How can an antibody grip a surface where oily aromatic rings lie beside charged side chains? Covering the rings calls for nonpolar contact, while any charge stripped of water needs a polar partner. The target here is a YchJ family protein from an unclassified Lentimicrobium.

Target sequence: MIEYCPCGNNKVYEECCKPFIDKKEYPDTAEELMRSRYTAFTLGKVDYIINTHIEKIRPVKERKKMQRWMNSIEWLGLSIVKTEAGQANDEIGMVEFRAIYIEDGYTEALHEQSNFEKIDGKWYYVSGTHLQNDKVYLKY

Starting antibody Fv: VH: EVQLQQSGAELVKPGASVKLSCTASGFTFTFSSVHWVKQRPEQGLEWIGRISPYLGIARYDPKFQGKATITADTSSNSAYLQVSSLTSEDTAVYYCARRNPGDIDLDYWGQGTSVTVSS VL: DIQMTQTTSSLSASLGDRVTISCRASQDISNSLNWYQQKPDGTVKLLIYYANNLQSGVPSRFSGSGSGTDYSLTISNLEQEDVATYFCQQTQSYPKTFGGGTKLEIK

Computed backbone of the complex, before any changes:
Amino acid sequence: MIEYCPCGNNKVYEECCKPFIDKKEYPDTAEELMRSRYTAFTLGKVDYIINTHIEKIRPVKERKKMQRWMNSIEWLGLSIVKTEAGQANDEIGMVEFRAIYIEDGYTEALHEQSNFEKIDGKWYYVSGTHLQNDKVYLKY
Amino acid sequence: EVQLQQSGAELVKPGASVKLSCTASGFTFTFSSVHWVKQRPEQGLEWIGRISPYLGIARYDPKFQGKATITADTSSNSAYLQVSSLTSEDTAVYYCARRNPGDIDLDYWGQGTSVTVSS
Amino acid sequence: DIQMTQTTSSLSASLGDRVTISCRASQDISNSLNWYQQKPDGTVKLLIYYANNLQSGVPSRFSGSGSGTDYSLTISNLEQEDVATYFCQQTQSYPKTFGGGTKLEIK
Repeated sequence: MIEYCPCGNNKVYEECCKPFIDKKEYPDTAEELMRSRYTAFTLGKVDYIINTHIEKIRPVKERKKMQRWMNSIEWLGLSIVKTEAGQANDEIGMVEFRAIYIEDGYTEALHEQSNFEKIDGKWYYVSGTHLQNDKVYLKY
Repeated sequence: EVQLQQSGAELVKPGASVKLSCTASGFTFTFSSVHWVKQRPEQGLEWIGRISPYLGIARYDPKFQGKATITADTSSNSAYLQVSSLTSEDTAVYYCARRNPGDIDLDYWGQGTSVTVSS
Repeated sequence: DIQMTQTTSSLSASLGDRVTISCRASQDISNSLNWYQQKPDGTVKLLIYYANNLQSGVPSRFSGSGSGTDYSLTISNLEQEDVATYFCQQTQSYPKTFGGGTKLEIK
């Protein structure tokens, strides 16, 4: 049982991302969705990841392969760089973040600007633009 | 049937660039890694690099940093290798190969694409 | 980088023979080693992964052995279809380097 939420919010998991992943609550902001998706990646919660994609990009036919891939990745941390819009009363939002993970025995870095849309009161992941990786991630 | 289909042979001039494609049929690349391997005439195999298509992150052998660029397009189920500033040493057959999540092997290989750099 | 050495570049044998192809790593690779077969037409197939595991669909006359820095591929009851070049590859660390290859011919 994990105690602190993997998303790095300095909150216990049960008070941070767990209510979203368990579908007891919905994220109010794009950042909350993004943090809950990161946490779901760390916990291997494949259905949460699939169902939080906007419908047209939802990888429903790839569930088993996605689960296997998610199980092969070890996430080491998340840092939010900035957000643009994505508040409770917005309809669109962007979250820029850095994440560190291990794949194939190597530490890798992901620096992405993720776009989100709110549809029928719920936030969804739409797309992401990768920014060039650099050595800044070495301190994690 | 699982297949990796690579683009056709290329005859290119020194100094140019070439972009090779690798398209999966019978499976999707999204959650596999795609590797590129170079084989010069009468030489062994050289690992160029790989990409994780869902995350879009590539890693290269240092010898190919700046020479090779690996990309993927999950919507077309394709991966690409661009080789820039071509010289005679880039004349080779280039293979793509996949690695399944959780495995450490390259279980399926494309047929290879021959690139000839001529003056 | 981890260097992979196949000191035998060419090997001749007769049908039915048992042949062994050697591969040595410049450092311990903890069984993170694959064997590939490249047919004369350029077709490449995975034979053995993690030093001694037979890939699905590969005949049982192929086997792998070794540990640490020294590894071998063994082909028992050599058949005409086994004419190929055999490559080892270490998968311990990037870059995932290959050996120079061993060309097997039937005499």

Residues are numbered sequentially along each chain, without an antibody numbering scheme. All structures and binding effects come from modelling, and none has been tested by experiment. Each variant is made from, and compared with, the best design so far, called the template.

## Variant 1

Q: Heavy-chain Phe31 in CDR-H1 rests against target Pro59, Glu62, Lys65, Met66 and Trp69. What does histidine do in its place?

A: It is predicted to diminish binding sharply, and no reliable pose emerges. The smaller, more polar ring probably covers this greasy patch poorly.

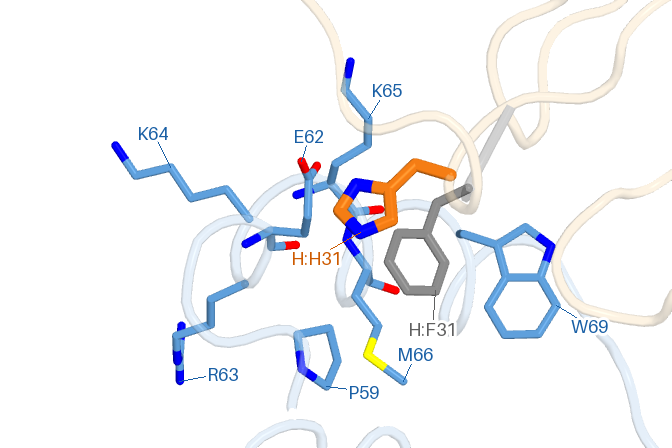
Histidine (new, orange) in place of heavy-chain Phe31 (old, gray), overlaid on the earlier pose, with target residues including Met66 and Trp69 in blue. Throughout, dashed lines are the polar contacts of just the one model drawn; the text goes by what most predictions agree on, which may be fewer bonds.

## Variant 2

Q: Heavy-chain Thr28 touches and hydrogen-bonds to target Glu62. What about asparagine here?

A: The calculation strongly disfavors it and leaves the pose uncertain. An amide may reach too far to reproduce the hydroxyl's bond.

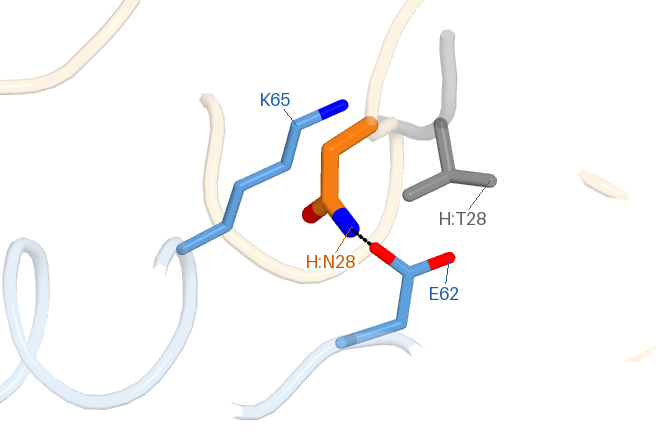
Asparagine in place of heavy-chain Thr28, near target Glu62 and Lys65.

## Variant 3

Q: Heavy-chain Arg50 in CDR-H2 forms salt bridges with target Glu103, Asp104 and Glu108. How does methionine fare?

A: The variant is predicted to bind more weakly, with no dependable pose. A nonpolar side chain likely sits badly among carboxylates.

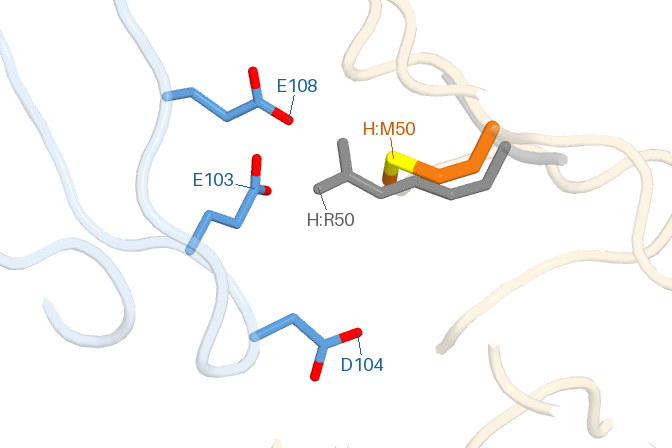
Methionine in place of heavy-chain Arg50, near target Glu103, Asp104 and Glu108.

## Variant 4

Q: Heavy-chain Leu55 nestles against target Trp69, Trp75 and Tyr101, with a backbone hydrogen bond to His130. What follows from lysine in its place?

A: The edit is expected to reduce affinity greatly, and the complex is not modelled reliably. Burying a charge among these rings is probably costly.

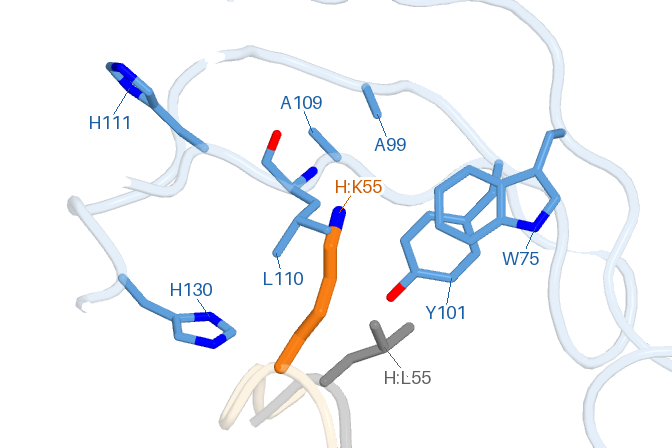
Lysine in place of heavy-chain Leu55, overlaid on the earlier pose, near target Trp75, Tyr101 and His130.

## Variant 5

Q: Heavy-chain Pro101 in CDR-H3 lies against target Arg68 and Trp69. What does tyrosine do there?

A: It is predicted to impair binding. With no trustworthy pose the cause is unclear, though the long ring may crowd the target helix.

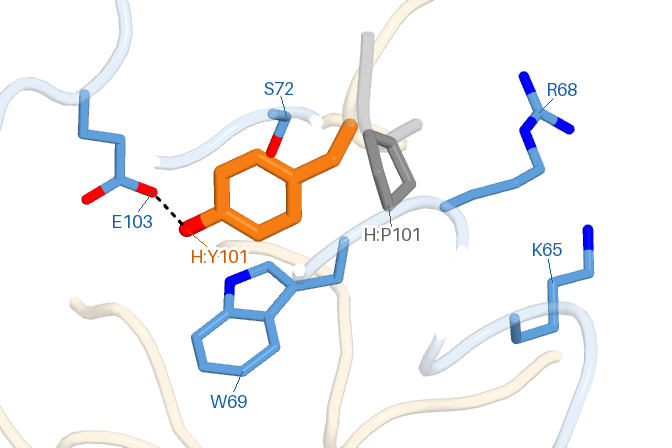
Tyrosine in place of heavy-chain Pro101, near target Arg68 and Trp69.

## Variant 6

Q: Leucine replaces both heavy-chain Phe31, beside target Met66 and Trp69, and heavy-chain Ile57, which touches target Leu110 and His130. What is the result?

A: Binding is predicted to be much weaker, and the pose is unsettled. Losing the phenyl ring is a plausible cause, as in variant 1, but the edits cannot be separated.

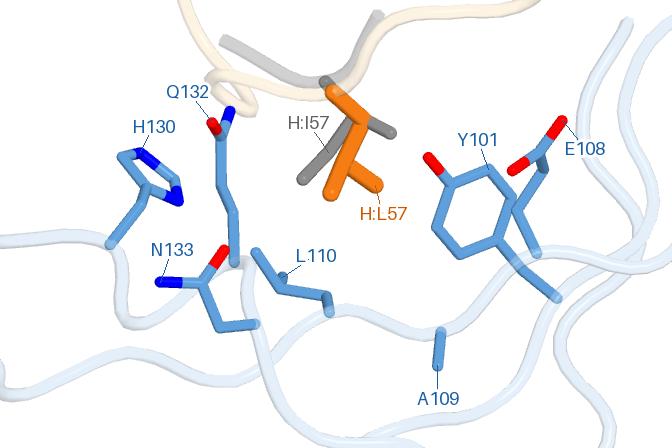
Leucine in place of heavy-chain Ile57, near target Leu110 and His130.

## Variant 7

Q: What if serine takes the place of heavy-chain Thr28, the hydrogen-bond partner of target Glu62?

A: This is predicted to boost binding, and Ser28 enters the template. It keeps the bond to Glu62 and now leans on target Lys65. Together with the asparagine result, this suggests a site suited to a small hydroxyl.

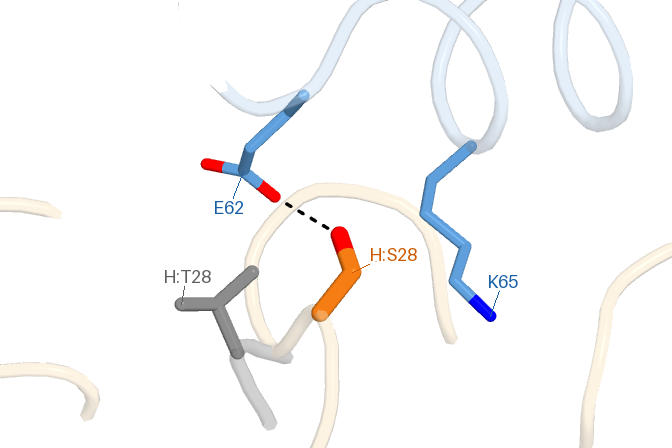
Serine in place of heavy-chain Thr28, near target Glu62 and Lys65.

## Variant 8

Q: Glutamate replaces heavy-chain Leu55, among the target's aromatic rings. Arginine replaces light-chain Tyr94 in CDR-L3, which contacts target Tyr106 through packing and a backbone hydrogen bond. How does the pair fare?

A: It is heavily disfavored by the calculation and yields no credible pose. A buried charge at position 55 may again be responsible, although the arginine could contribute.

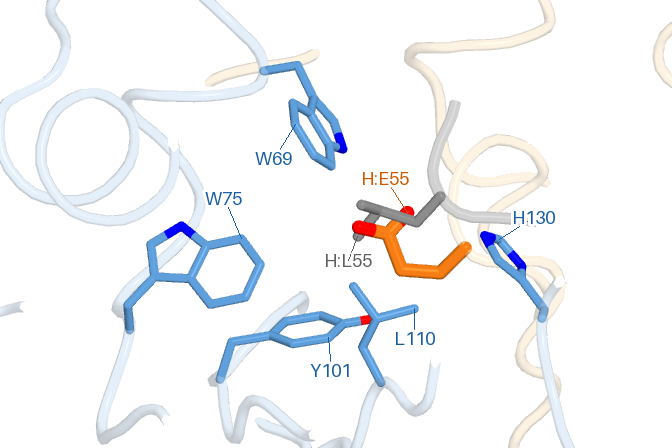
Glutamate in place of heavy-chain Leu55, near target Trp69, Trp75 and Tyr101.

## Variant 9

Q: Heavy-chain Pro101 touches target Arg68 and Trp69 and now has a backbone hydrogen bond to Arg68. What about histidine in its place?

A: Predicted binding is essentially unchanged, so the template stays. Histidine retains only the packing against Arg68, and perhaps fits more easily than the larger tyrosine.

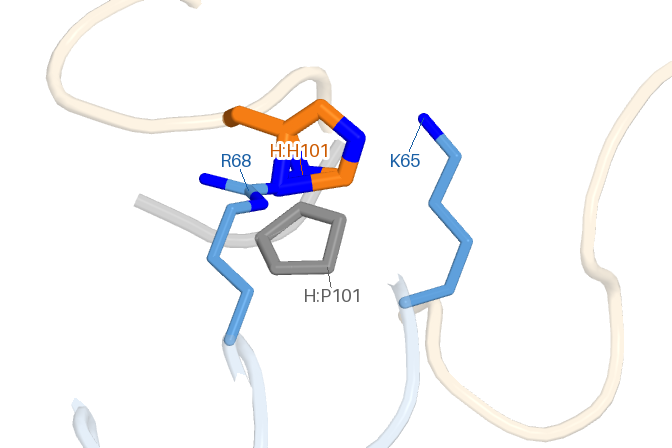
Histidine in place of heavy-chain Pro101, with the old binder overlaid on the new pose, near target Lys65 and Arg68.

## Variant 10

Q: Methionine replaces heavy-chain Leu55 in the aromatic cluster, and tryptophan replaces heavy-chain Asn100, which only grazes target Arg68. What happens?

A: The pair is expected to reduce affinity. Met55 preserves leucine's contacts and Trp100 meets target Lys65 and Arg68. However, heavy-chain Tyr54 loses a hydrogen bond to target Arg37, and heavy-chain Ile57 leaves target Leu110. Either edit may have shifted the fit.

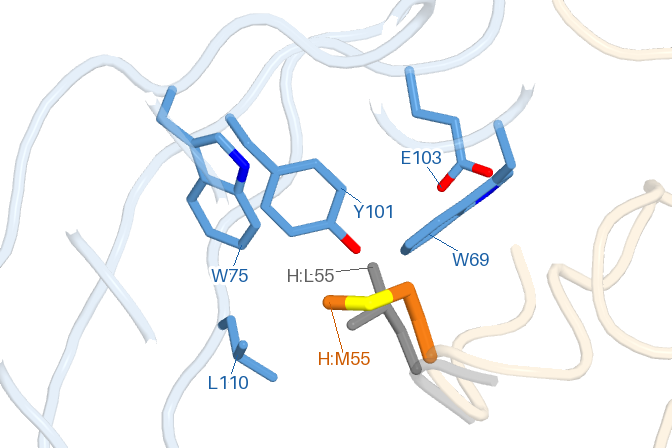
Methionine in place of heavy-chain Leu55, near target Trp69, Trp75 and Tyr101.

## Variant 11

Q: Asparagine replaces heavy-chain Arg50, now paired with target Glu103 and Glu108, and leucine replaces light-chain Ser93, which brushes target Tyr106. What is the effect?

A: The calculation finds little difference, and neither edit is kept. Asn50 has no lasting contact and Leu93 merely skims target Tyr140. Heavy-chain Leu55 loses target Trp75, and light-chain Tyr94 loses its backbone bond. Compensation may come from heavy-chain Arg59 pairing with target Glu103 and a new backbone bond between heavy-chain Ala58 and target Lys135.

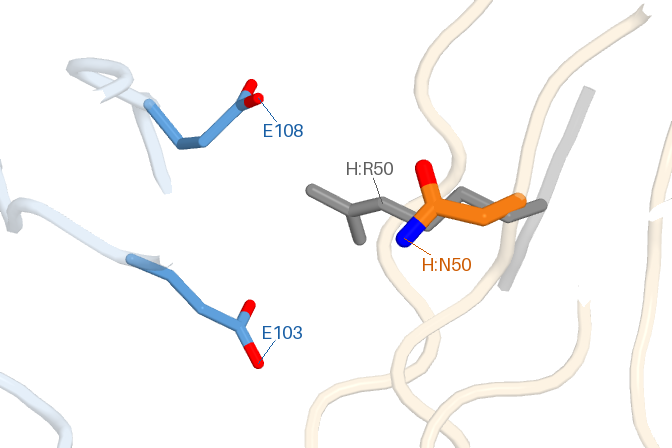
Asparagine in place of heavy-chain Arg50, near target Glu103 and Glu108.

## Variant 12

Q: Heavy-chain Arg59 forms a salt bridge with target Glu108 and a hydrogen bond to the backbone of target Thr107. How does tryptophan compare?

A: It is predicted to impair binding severely. The ring touches target Tyr101 and hydrogen-bonds to Glu108, and new contacts form elsewhere with target Tyr137. These apparently cannot repay the loss of arginine's bonds, the heavy-chain Ser52 bond to target Glu103, and heavy-chain Leu55's contact with target Trp75.

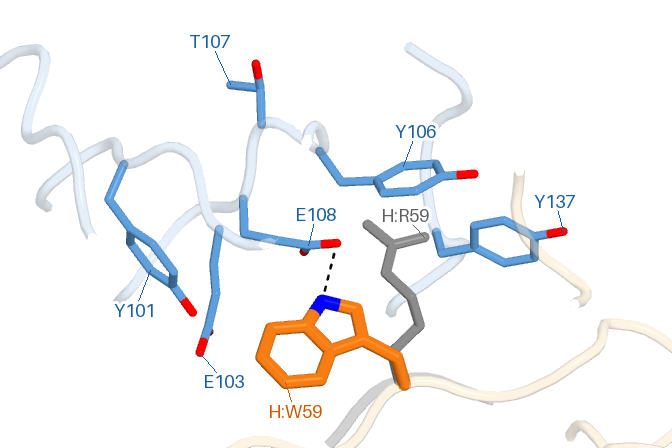
Tryptophan in place of heavy-chain Arg59, near target Tyr101, Thr107 and Glu108.

## Variant 13

Q: Heavy-chain Ser52 hydrogen-bonds to target Glu103. What does phenylalanine do in its place?

A: This variant is predicted to bind far more weakly and finds no convincing pose. The ring cannot supply that bond and probably lacks room.

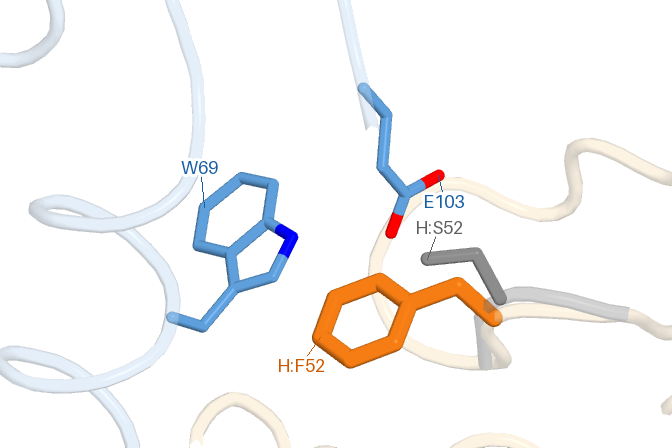
Phenylalanine in place of heavy-chain Ser52, near target Trp69 and Glu103.

## Variant 14

Q: Heavy-chain Ser33 has no persistent contact with the target. What about glutamine here?

A: It is expected to enhance affinity, so Gln33 joins the template. Its amide hydrogen-bonds to target Glu103 and Asp104, likely spanning a gap too wide for serine. Elsewhere, heavy-chain Gly56 gains a backbone bond to target His130, while heavy-chain Pro101 stops packing against target Arg68.

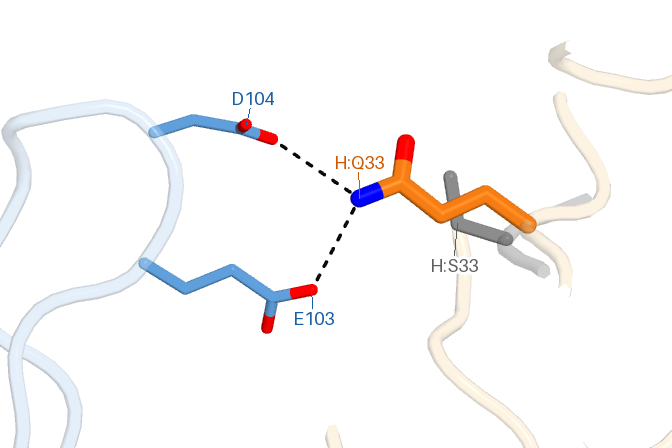
Glutamine in place of heavy-chain Ser33, near target Glu103 and Asp104.

## Variant 15

Q: Heavy-chain Ile57 sits against target Leu110 and His130. How does valine fare?

A: Predicted binding holds about level, and isoleucine stays. Valine touches target Tyr101 and Leu110, while the heavy-chain Gly56 bond disappears. A shorter branched side chain seems to provide similar cover.

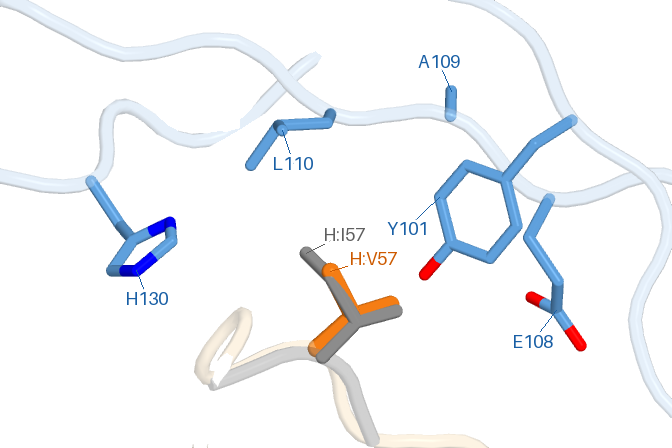
Valine in place of heavy-chain Ile57, near target Tyr101, Leu110 and His130.

## Variant 16

Q: Glutamate replaces heavy-chain Asn100, now without a stable contact. Alanine replaces light-chain Tyr94, which touches target Asp104 and Tyr106 and hydrogen-bonds to Asp104. What follows?

A: The pair is predicted to improve binding, and both edits are kept. Glu100 forms a salt bridge with target Lys65, while Ala94 touches only Tyr106. Heavy-chain Pro101 regains its backbone bond to target Arg68, and heavy-chain Gly56 loses its bond to target His130. The charge pair is a plausible reason, but neither edit is tested alone.

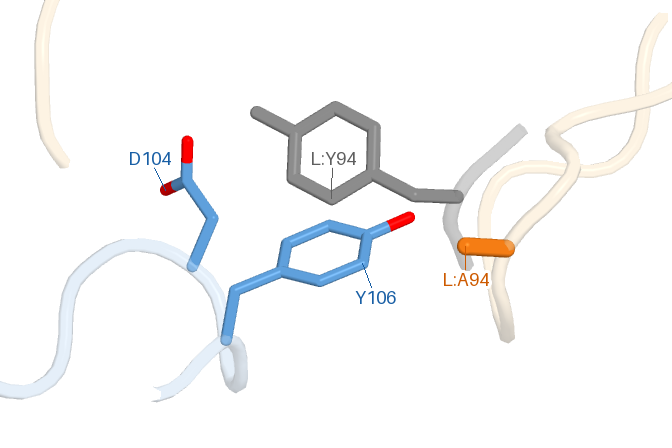
Alanine in place of light-chain Tyr94, near target Asp104 and Tyr106.

## The resulting design

Variant 16 is the best overall, carrying heavy-chain Ser28, Gln33 and Glu100 and light-chain Ala94. It is predicted to bind much more tightly than the starting antibody, with a confidently modelled interface.

Final sequence: VH: EVQLQQSGAELVKPGASVKLSCTASGFSFTFSQVHWVKQRPEQGLEWIGRISPYLGIARYDPKFQGKATITADTSSNSAYLQVSSLTSEDTAVYYCARREPGDIDLDYWGQGTSVTVSS VL: DIQMTQTTSSLSASLGDRVTISCRASQDISNSLNWYQQKPDGTVKLLIYYANNLQSGVPSRFSGSGSGTDYSLTISNLEQEDVATYFCQQTQSAPKTFGGGTKLEIK

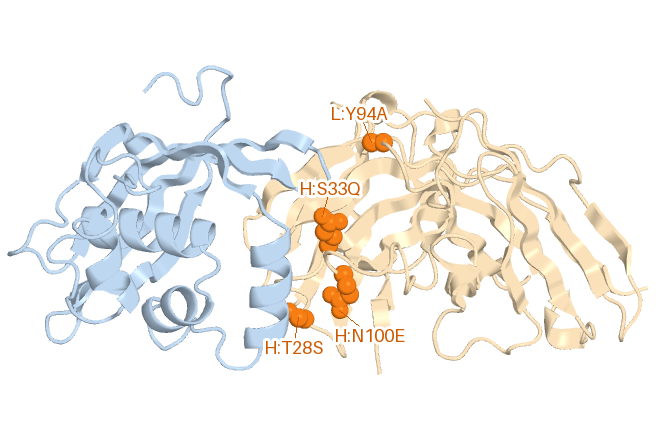
The final complex, with the target pale blue, the binder pale orange and the changed side chains as orange spheres.

## What this target asks of a binder

The predictions favor a nonpolar core: heavy-chain Phe31 and Tyr54 against target Met66 and Trp69, Leu55 among the target's aromatic rings, and isoleucine or valine at position 57 beside target Leu110.

Around it, they favor polar partners of suitable reach. Heavy-chain Gln33, Ser52, Arg59 and Arg99 serve the target's acidic Glu103, Asp104 and Glu108, and a small hydroxyl at heavy-chain position 28 suits target Glu62. Heavy-chain Glu100 and Asp103 pair with target Lys65 and Arg68. Heavy-chain Arg50 and light-chain Tyr94 appear replaceable, at least alongside the other edits tested with them.

On the heavy chain, the calculations argue against giving up Phe31, placing charge at 55, using asparagine at 28 or methionine at 50, and introducing large aromatic rings at 52, 59 or 101.